Designing a minibinder against a Cellulosilyticum thioesterase

The target was a thioesterase superfamily protein from Cellulosilyticum, possibly a single domain of it. Its binding site centered on an exposed strand running from Val10 to Phe15. Beside this lay Val71, Arg73, Glu95 and Val97, with Leu6, Leu7, Leu42 and Arg46 toward the other side.

Target sequence: MIKSNLLSRVETMQFVLPEHLNGMGNMHGGEIMKLMDNTAGLVFVRHAEGNAVTAAVNDLKMIKPIPAKSVVRCVGELIETGRTSMKVCVQVFIEDVQTGSTTLASEGLFIGVAVDQAGKPREVAKVKIEKTA

Starting binder sequence: SEEEEARARRRERRAAAKKLLKKHYPGQVDDGEIDTADEVVLFFKMKRDDARDAHLLLVRNGLTPFQMIMRPSPDGPIGSDDVDVELIAL

Backbone model:
Amino acid sequence: MIKSNLLSRVETMQFVLPEHLNGMGNMHGGEIMKLMDNTAGLVFVRHAEGNAVTAAVNDLKMIKPIPAKSVVRCVGELIETGRTSMKVCVQVFIEDVQTGSTTLASEGLFIGVAVDQAGKPREVAKVKIEKTA
Amino acid sequence: SEEEEARARRRERRAAAKKLLKKHYPGQVDDGEIDTADEVVLFFKMKRDDARDAHLLLVRNGLTPFQMIMRPSPDGPIGSDDVDVELIAL
């Protein structure tokens, strides 16, 4: 079975709150990772049409700090599938509230595995890579 | 209780957000709401870029915090920019 990556593409947007900040006044790396993993999870579940777990995170890059009172947009796109696995590219952008312009702040590769109700790996559709219009 | 007061504040923020968004995007912000012990949510459908703009509009008007989740709409052709939106009051 083949399934377009466009059916599972997910974006989340969020205002950075004081409890998200480190001592420097920027979004804590752990909070950035949590946001990215949550976004990847939404992609996994939509593609697999069922439960999935994050198995690995590769090539995590914290490119620019995310200041207090920023808006962040987190984009998850499926880029590759194995038999039971899904590789999702997750990018975090800082959104300028006044202009809507964007700056890439973080990115990473999230590997998920589809699981059945017993937690055993199960097969997923092969991804067809397409571009948005 | 503190939990009831927090939920009430989230409901008020959602109501204000819904009113603002209906003014700017008439006919698009009427798909429904969820009120549970854990979640205060507004559902609607938009074009992806409009949904991004809508979130920024809320922020410019001091209607924060919300988490917005945009998912491809099943009702459109594959690759369309139609999204189902969950706007979650935090």

The 90-residue binder paired its third strand with the target's exposed strand and laid its second helix alongside. All structures and verdicts on binding here came from calculation, not experiment. Each design was built from, and compared with, the best so far, called the incumbent. Mutations always refer to the binder.

The first design combined R52I, V59I and M68Q, and predicted affinity fell sharply. In the binder's helix, Arg52 had made a salt bridge to target Glu95 and a hydrogen bond to the Gly100 backbone, neither of which isoleucine could supply. Ile59 lost the target's Phe15 and Val97, while Gln68 kept its strand pairing but stopped packing against target Met13.

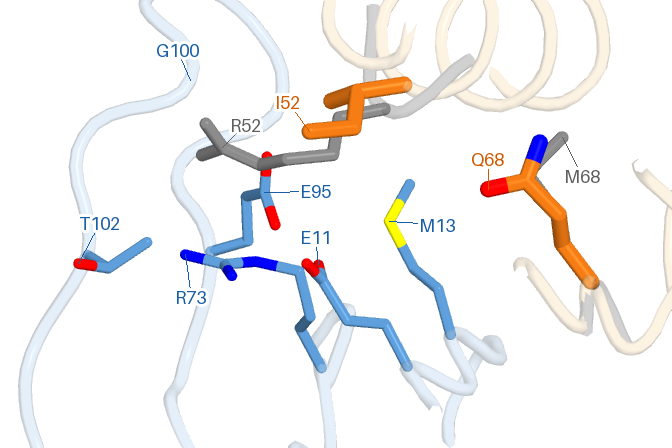
R52I and M68Q near target Met13, Arg73 and Glu95, with old side chains in gray, new ones in orange and target residues in blue. In every panel, a dashed line is a polar contact in that particular model; the description keeps to bonds found in a majority of the models.

A design with R52L, M68Y and I78L was strongly disfavored by the calculation. Leu52 retained only target Met13, Tyr68 preserved the methionine's contacts, and Leu78, in a loop, lost target Leu6. An aliphatic side chain at 52 had again left nearby charged groups without a partner, a plausible cost.

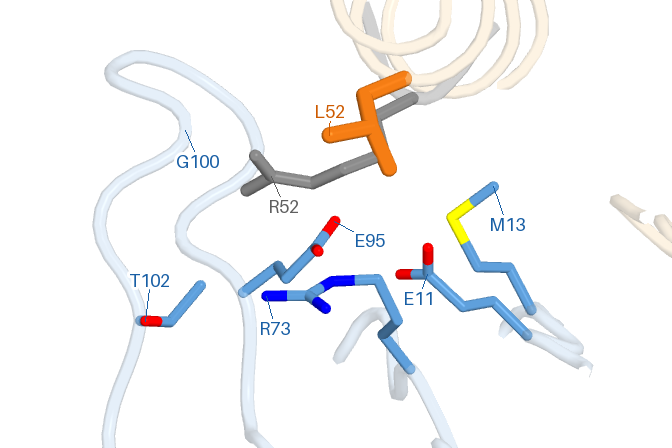
R52L beside target Glu11, Met13, Arg73 and Glu95.

With R60N, M70Y and P72I, the binder came out far behind in the prediction. No reliable complex emerged, so the new contacts were unknown. Arg60 had hydrogen-bonded to the target's Val97 backbone, Met70 had lain across its Glu11 and Met13, and Pro72 had rested on its Leu7 and Arg9.

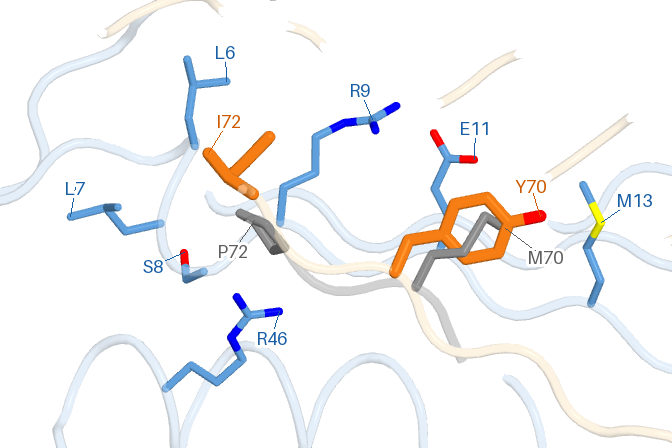
M70Y and P72I with target Leu7, Arg9, Glu11 and Met13.

Next, F66I, Q67E and I78L were predicted to be very damaging. Position 66 stayed marginal, and Leu78 added a contact with target Ser4. Glu67, however, lost the hydrogen bond to target Gln14, perhaps because a carboxylate cannot donate one as an amide can.

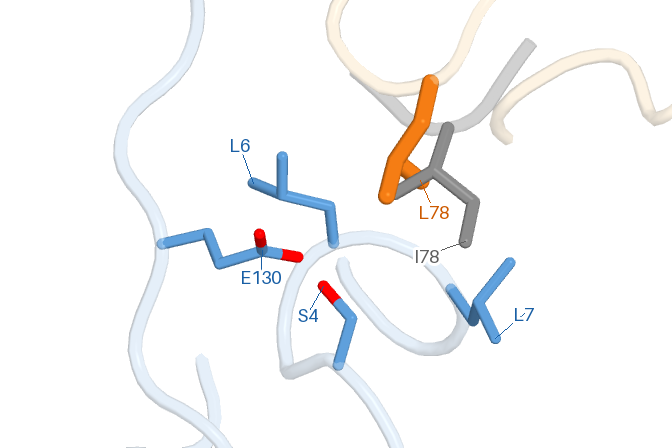
I78L among target Ser4, Leu6 and Leu7.

The combination V59L, M70Y and G79A was expected to hurt badly, and its binding mode was left unresolved. Val59 had nestled among the target's Phe15, Val71 and Val97, whereas Gly79 had been peripheral. Tyr70 was shared with the earlier unresolved design, hinting that a ring fitted poorly on the paired strand.

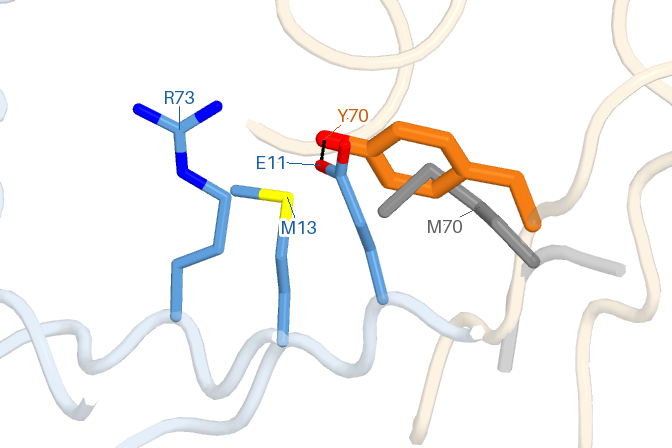
M70Y near target Glu11, Met13 and Arg73.

Predicted affinity also dropped steeply with R48L, R60Y and M68Y. The model could not place this binder with confidence. Leucine could not reproduce the salt bridge from Arg48 to target Glu11, but the simultaneous changes at 60 and 68 left the cause open.

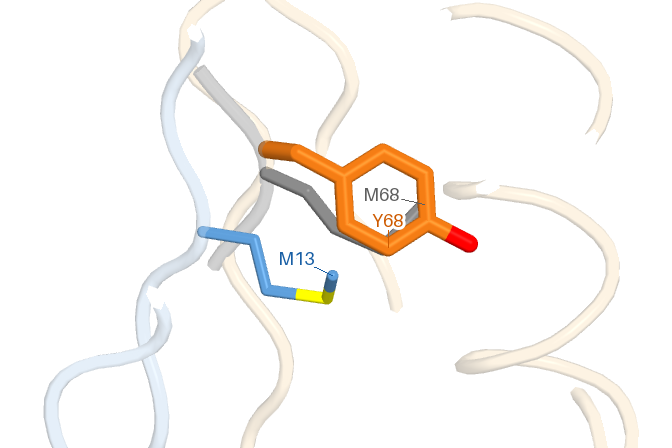
M68Y beside target Met13, with the variant laid onto the earlier design's pose.

The design carrying F66A, Q67N and M70L finished well behind in the prediction. Asn67 still hydrogen-bonded to target Gln14, and Leu70 kept the methionine's contacts. Some packing on the target's Gln14, Val97 and Leu17 disappeared elsewhere, but the contacts did not clearly explain so large a decline.

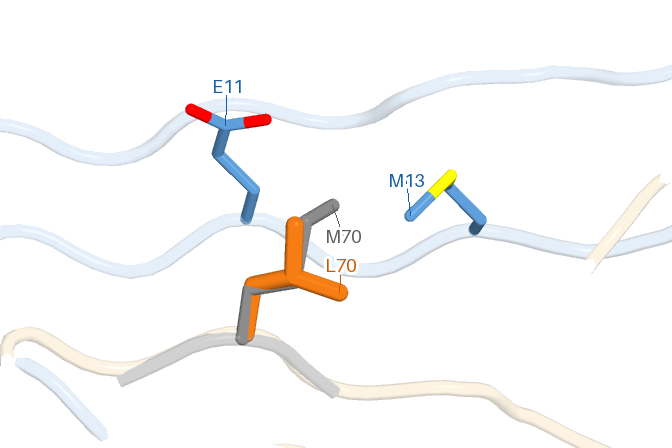
M70L against target Glu11 and Met13.

The calculation heavily disfavored V59N, R60H and L90F, returning no dependable arrangement of the chains. Leu90 had made no lasting contact, so the helix mutations were likelier causes. Asparagine brought an amide to a hydrophobic patch, and histidine lacked the reach of arginine.

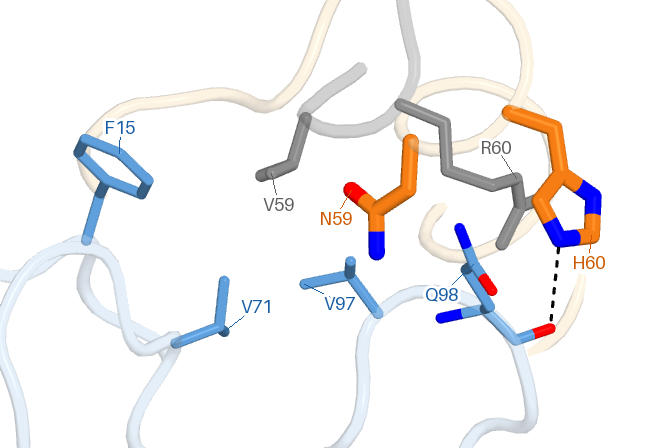
V59N and R60H near target Phe15, Val71 and Val97.

Together, V59L, P65A and F66V were predicted to be tolerated, with no real gain. Leu59 packed only on target Phe15, Ala65 barely reached target Leu17, and Val66 remained marginal. Position 59 could therefore accept leucine in this setting, which shifted suspicion for the earlier V59L result toward its companion mutations.

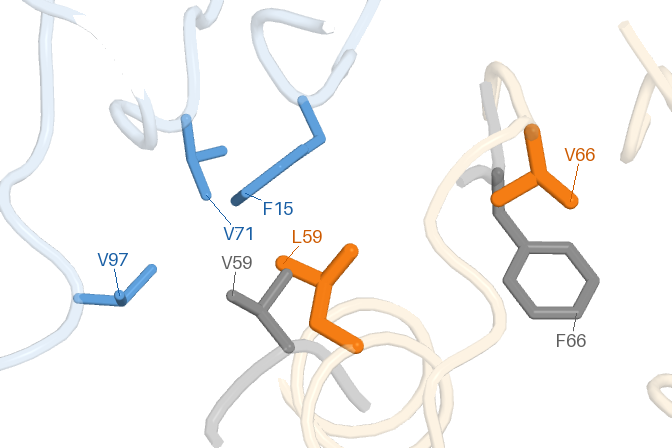
V59L and F66V with target Phe15, Val71 and Val97.

For F66S, I69T and M70F, predicted affinity fell a long way, and the complex was too uncertain to inspect. Ile69 had packed against the target's Thr12 and Leu42, and threonine offered less hydrophobic surface. Phe70 added to the circumstantial case against a ring at that position.

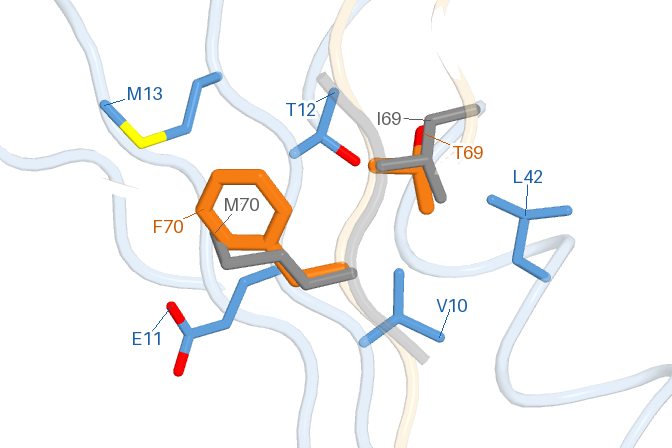
M70F and I69T near target Glu11, Thr12, Met13 and Leu42.

Introducing E39R, K45R and H55F left predicted affinity about level, and the incumbent stayed. Positions 39 and 45 made no steady contact before or after. In the helix, Phe55 kept the histidine's packing on target Met13 and Gln14 and also reached target Val71, without an overall benefit.

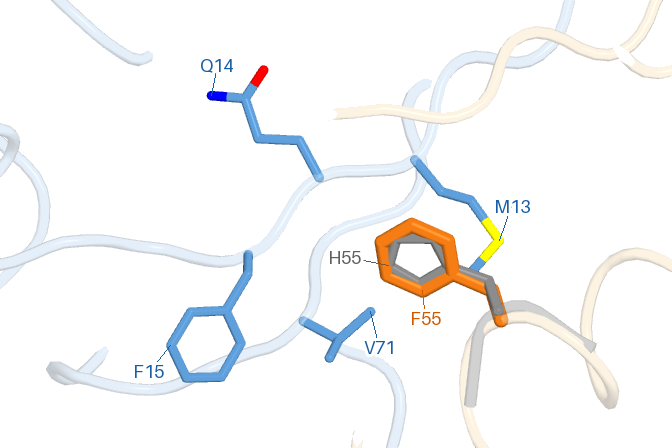
H55F beside target Met13, Gln14 and Val71.

The set H55F, L56R and R71E was favored by the calculation and became the incumbent. On the binder's strand, Arg71 had faced the like-charged target Arg46, whereas Glu71 formed a salt bridge with it. Arg56 gave up the leucine's packing on target Met13 and Val71, instead bridging to Glu95 and lying against Val97 and Gly100. The binder's Arg52 switched from target Glu95 to Glu11. Since Phe55 had brought no evident gain before, better charge pairing was the likely explanation, although neither new charge was tested alone.

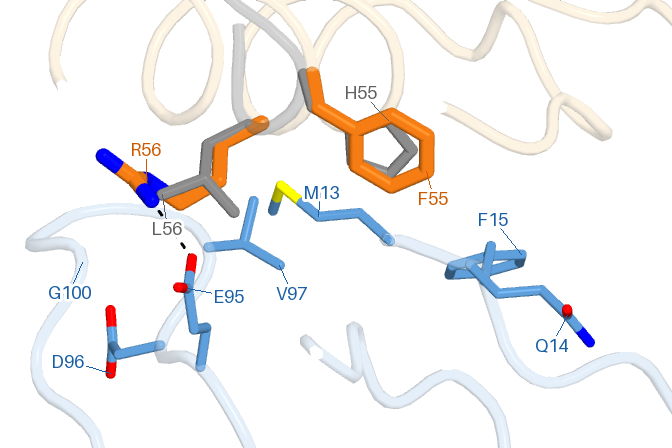
L56R and H55F with target Met13, Gln14, Glu95 and Val97.

Against this incumbent, R56F, V59Q and T64K were predicted to be severely damaging. Phe56 packed broadly on the target's Met13, Val71, Glu95 and Val97 but made no salt bridge. Gln59 retained only target Phe15, which position 64 also continued to touch. The added aromatic packing apparently did not offset the losses.

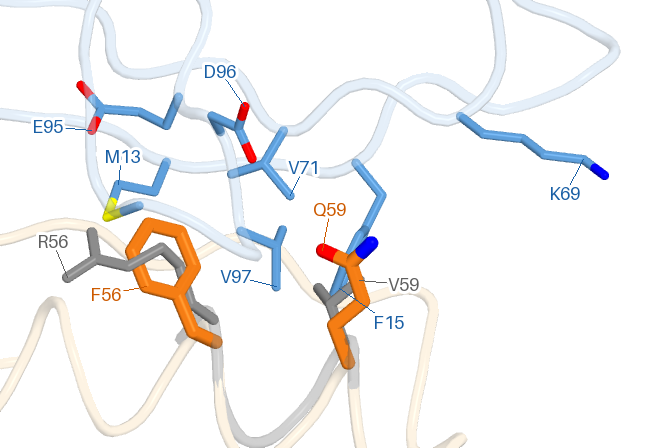
R56F and V59Q near target Phe15, Val71, Glu95 and Val97.

R56T, I69S and P72W were likewise expected to hurt greatly. Thr56 fell short of target Glu95, although the binder's Arg52 returned to that partner. Ser69 lost its packing on target Thr12 and Leu42. Trp72 kept target Leu7 but lost Arg9 and the backbone hydrogen bond to Arg46, so each mutation had removed something.

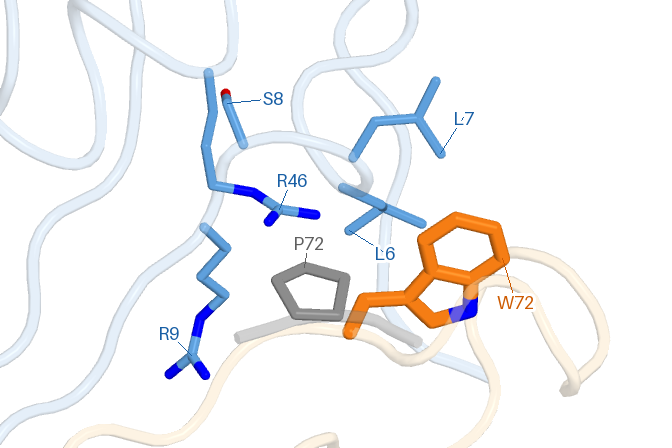
P72W beside target Leu7, Arg9 and Arg46.

A design with F66K, M70L and I78T came out roughly even in the prediction and was not kept. Leu70 maintained backbone pairing with target Glu11 while losing Met13, Thr78 retained only target Leu6, and Lys66 hardly touched the target. These side-chain contacts seemed to allow some latitude.

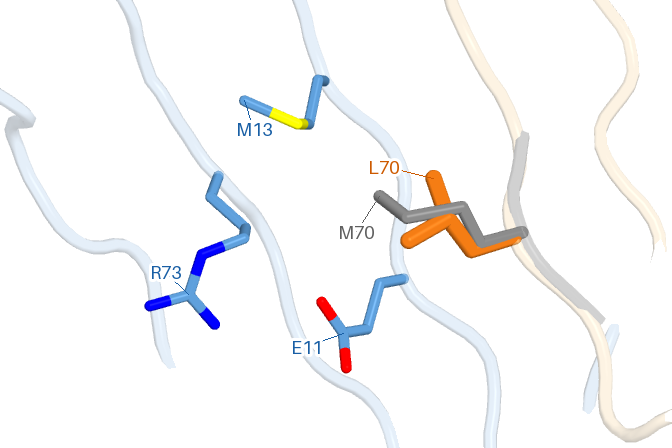
M70L with target Glu11, Met13 and Arg73.

Predicted affinity declined steeply with R60E, F66L and E71D. Glu60 exchanged the hydrogen bond to the target's Val97 backbone for one to Gln98. The shorter Asp71 kept the salt bridge to target Arg46 but no longer packed against it, and Leu66 stayed peripheral. The binder's Gln67 also lost its bond to target Gln14. Keeping the charge pair at 71 was evidently not enough.

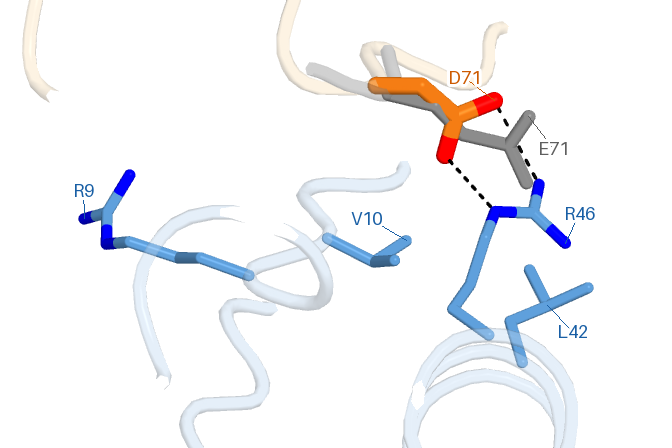
E71D near target Val10, Leu42 and Arg46.

The calculation strongly disfavored R52L, R56I and I69F and produced no credible complex. The helix mutations removed arginines that had paired with target Glu11 and Glu95, probably leaving that charged surface poorly matched. A ring at 69 may also have crowded target Leu42.

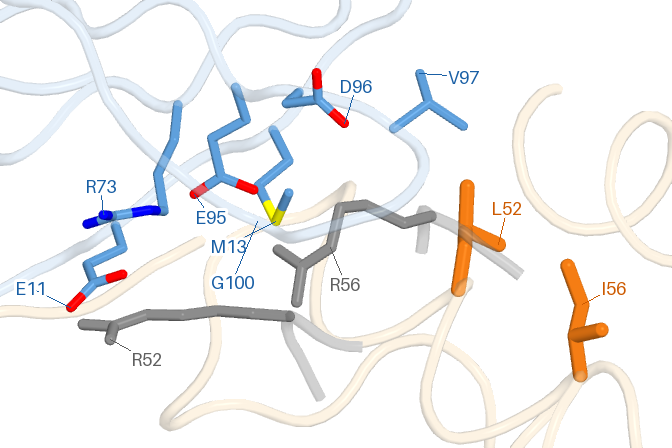
R56I and R52L near target Glu11, Arg73 and Glu95, with the variant laid onto the earlier design's pose.

With R48N, V59I and R60W, the binder again trailed far behind in the prediction, and its position remained uncertain. Asn48 lacked the charge that had engaged target Glu11, while the larger residues at 59 and 60 may have fitted poorly around target Val97.

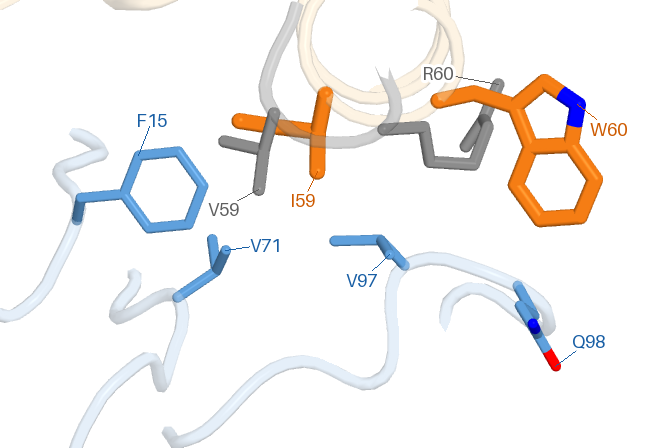
V59I and R60W with target Phe15, Val71, Val97 and Gln98.

The mutations R7L, R52Y and P65H were predicted to be advantageous and were carried forward. Arg52 had bridged to target Glu11 but sat close to the positive Arg9 and Arg73. Tyr52 packed on and hydrogen-bonded to both Glu11 and Arg73, its neutral hydroxyl being able to donate and accept. Leu7 of the binder made no steady contact, and His65 touched target Leu17 as proline had. Tyrosine was thus the most plausible source of the gain, though it was not isolated.

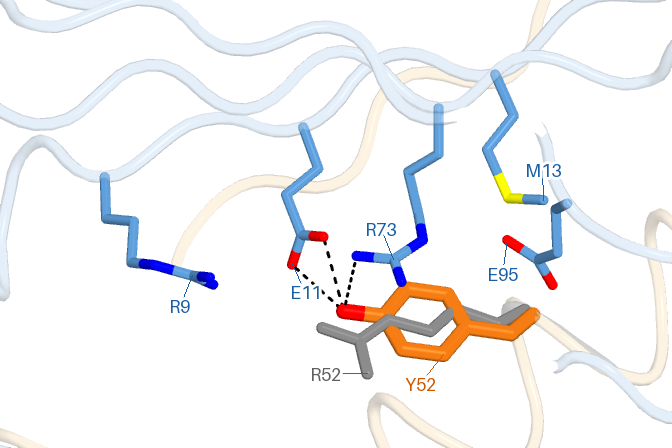
R52Y among target Arg9, Glu11, Arg73 and Glu95.

This design was the best overall. It carried R7L, R52Y, H55F, L56R, P65H and R71E, had a confidently modelled interface, and came out far ahead of the start in the prediction.

Final binder sequence: SEEEEALARRRERRAAAKKLLKKHYPGQVDDGEIDTADEVVLFFKMKRDDAYDAFRLLVRNGLTHFQMIMEPSPDGPIGSDDVDVELIAL

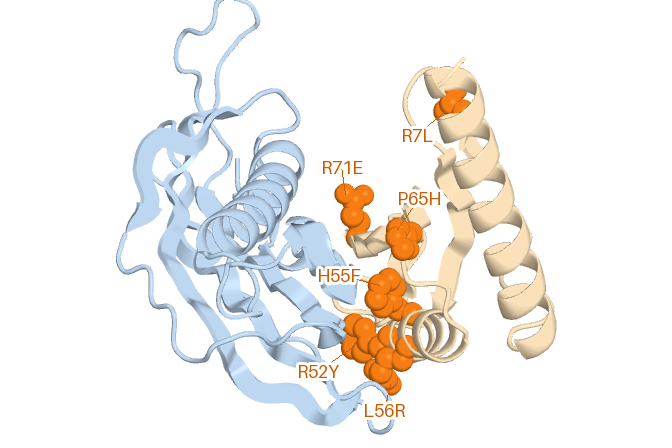
The whole final complex, with the target in pale blue, the binder in pale orange and side chains that differ from the start as orange spheres.

Because mutations came in groups, the lessons for individual positions were inferences. The predictions favored a binder strand whose backbone at 68 and 70 paired with target Met13 and Glu11. Along it, they favored methionine at 68, methionine or leucine at 70, Gln67 bonding to target Gln14, Ile69 against target Leu42, and Pro72 by target Leu7 and Arg9. Around the strand they favored complementary polar groups: Glu71 for the target's Arg46, Arg48 for its Glu11, Arg56 for its Glu95, Arg60 for its Val97 backbone, and Tyr52 between its Glu11 and Arg73. A modest hydrophobic residue suited position 59, and phenylalanine fitted at 55, while 65, 66 and 78 allowed more variety.

The predictions argued against rings at 70, aliphatic residues at 52, polar residues at 59, and giving up Arg48, Arg56, Arg60, Ile69 or Pro72. Above all, they favored matching this target's charged residues over covering them with more hydrophobic bulk.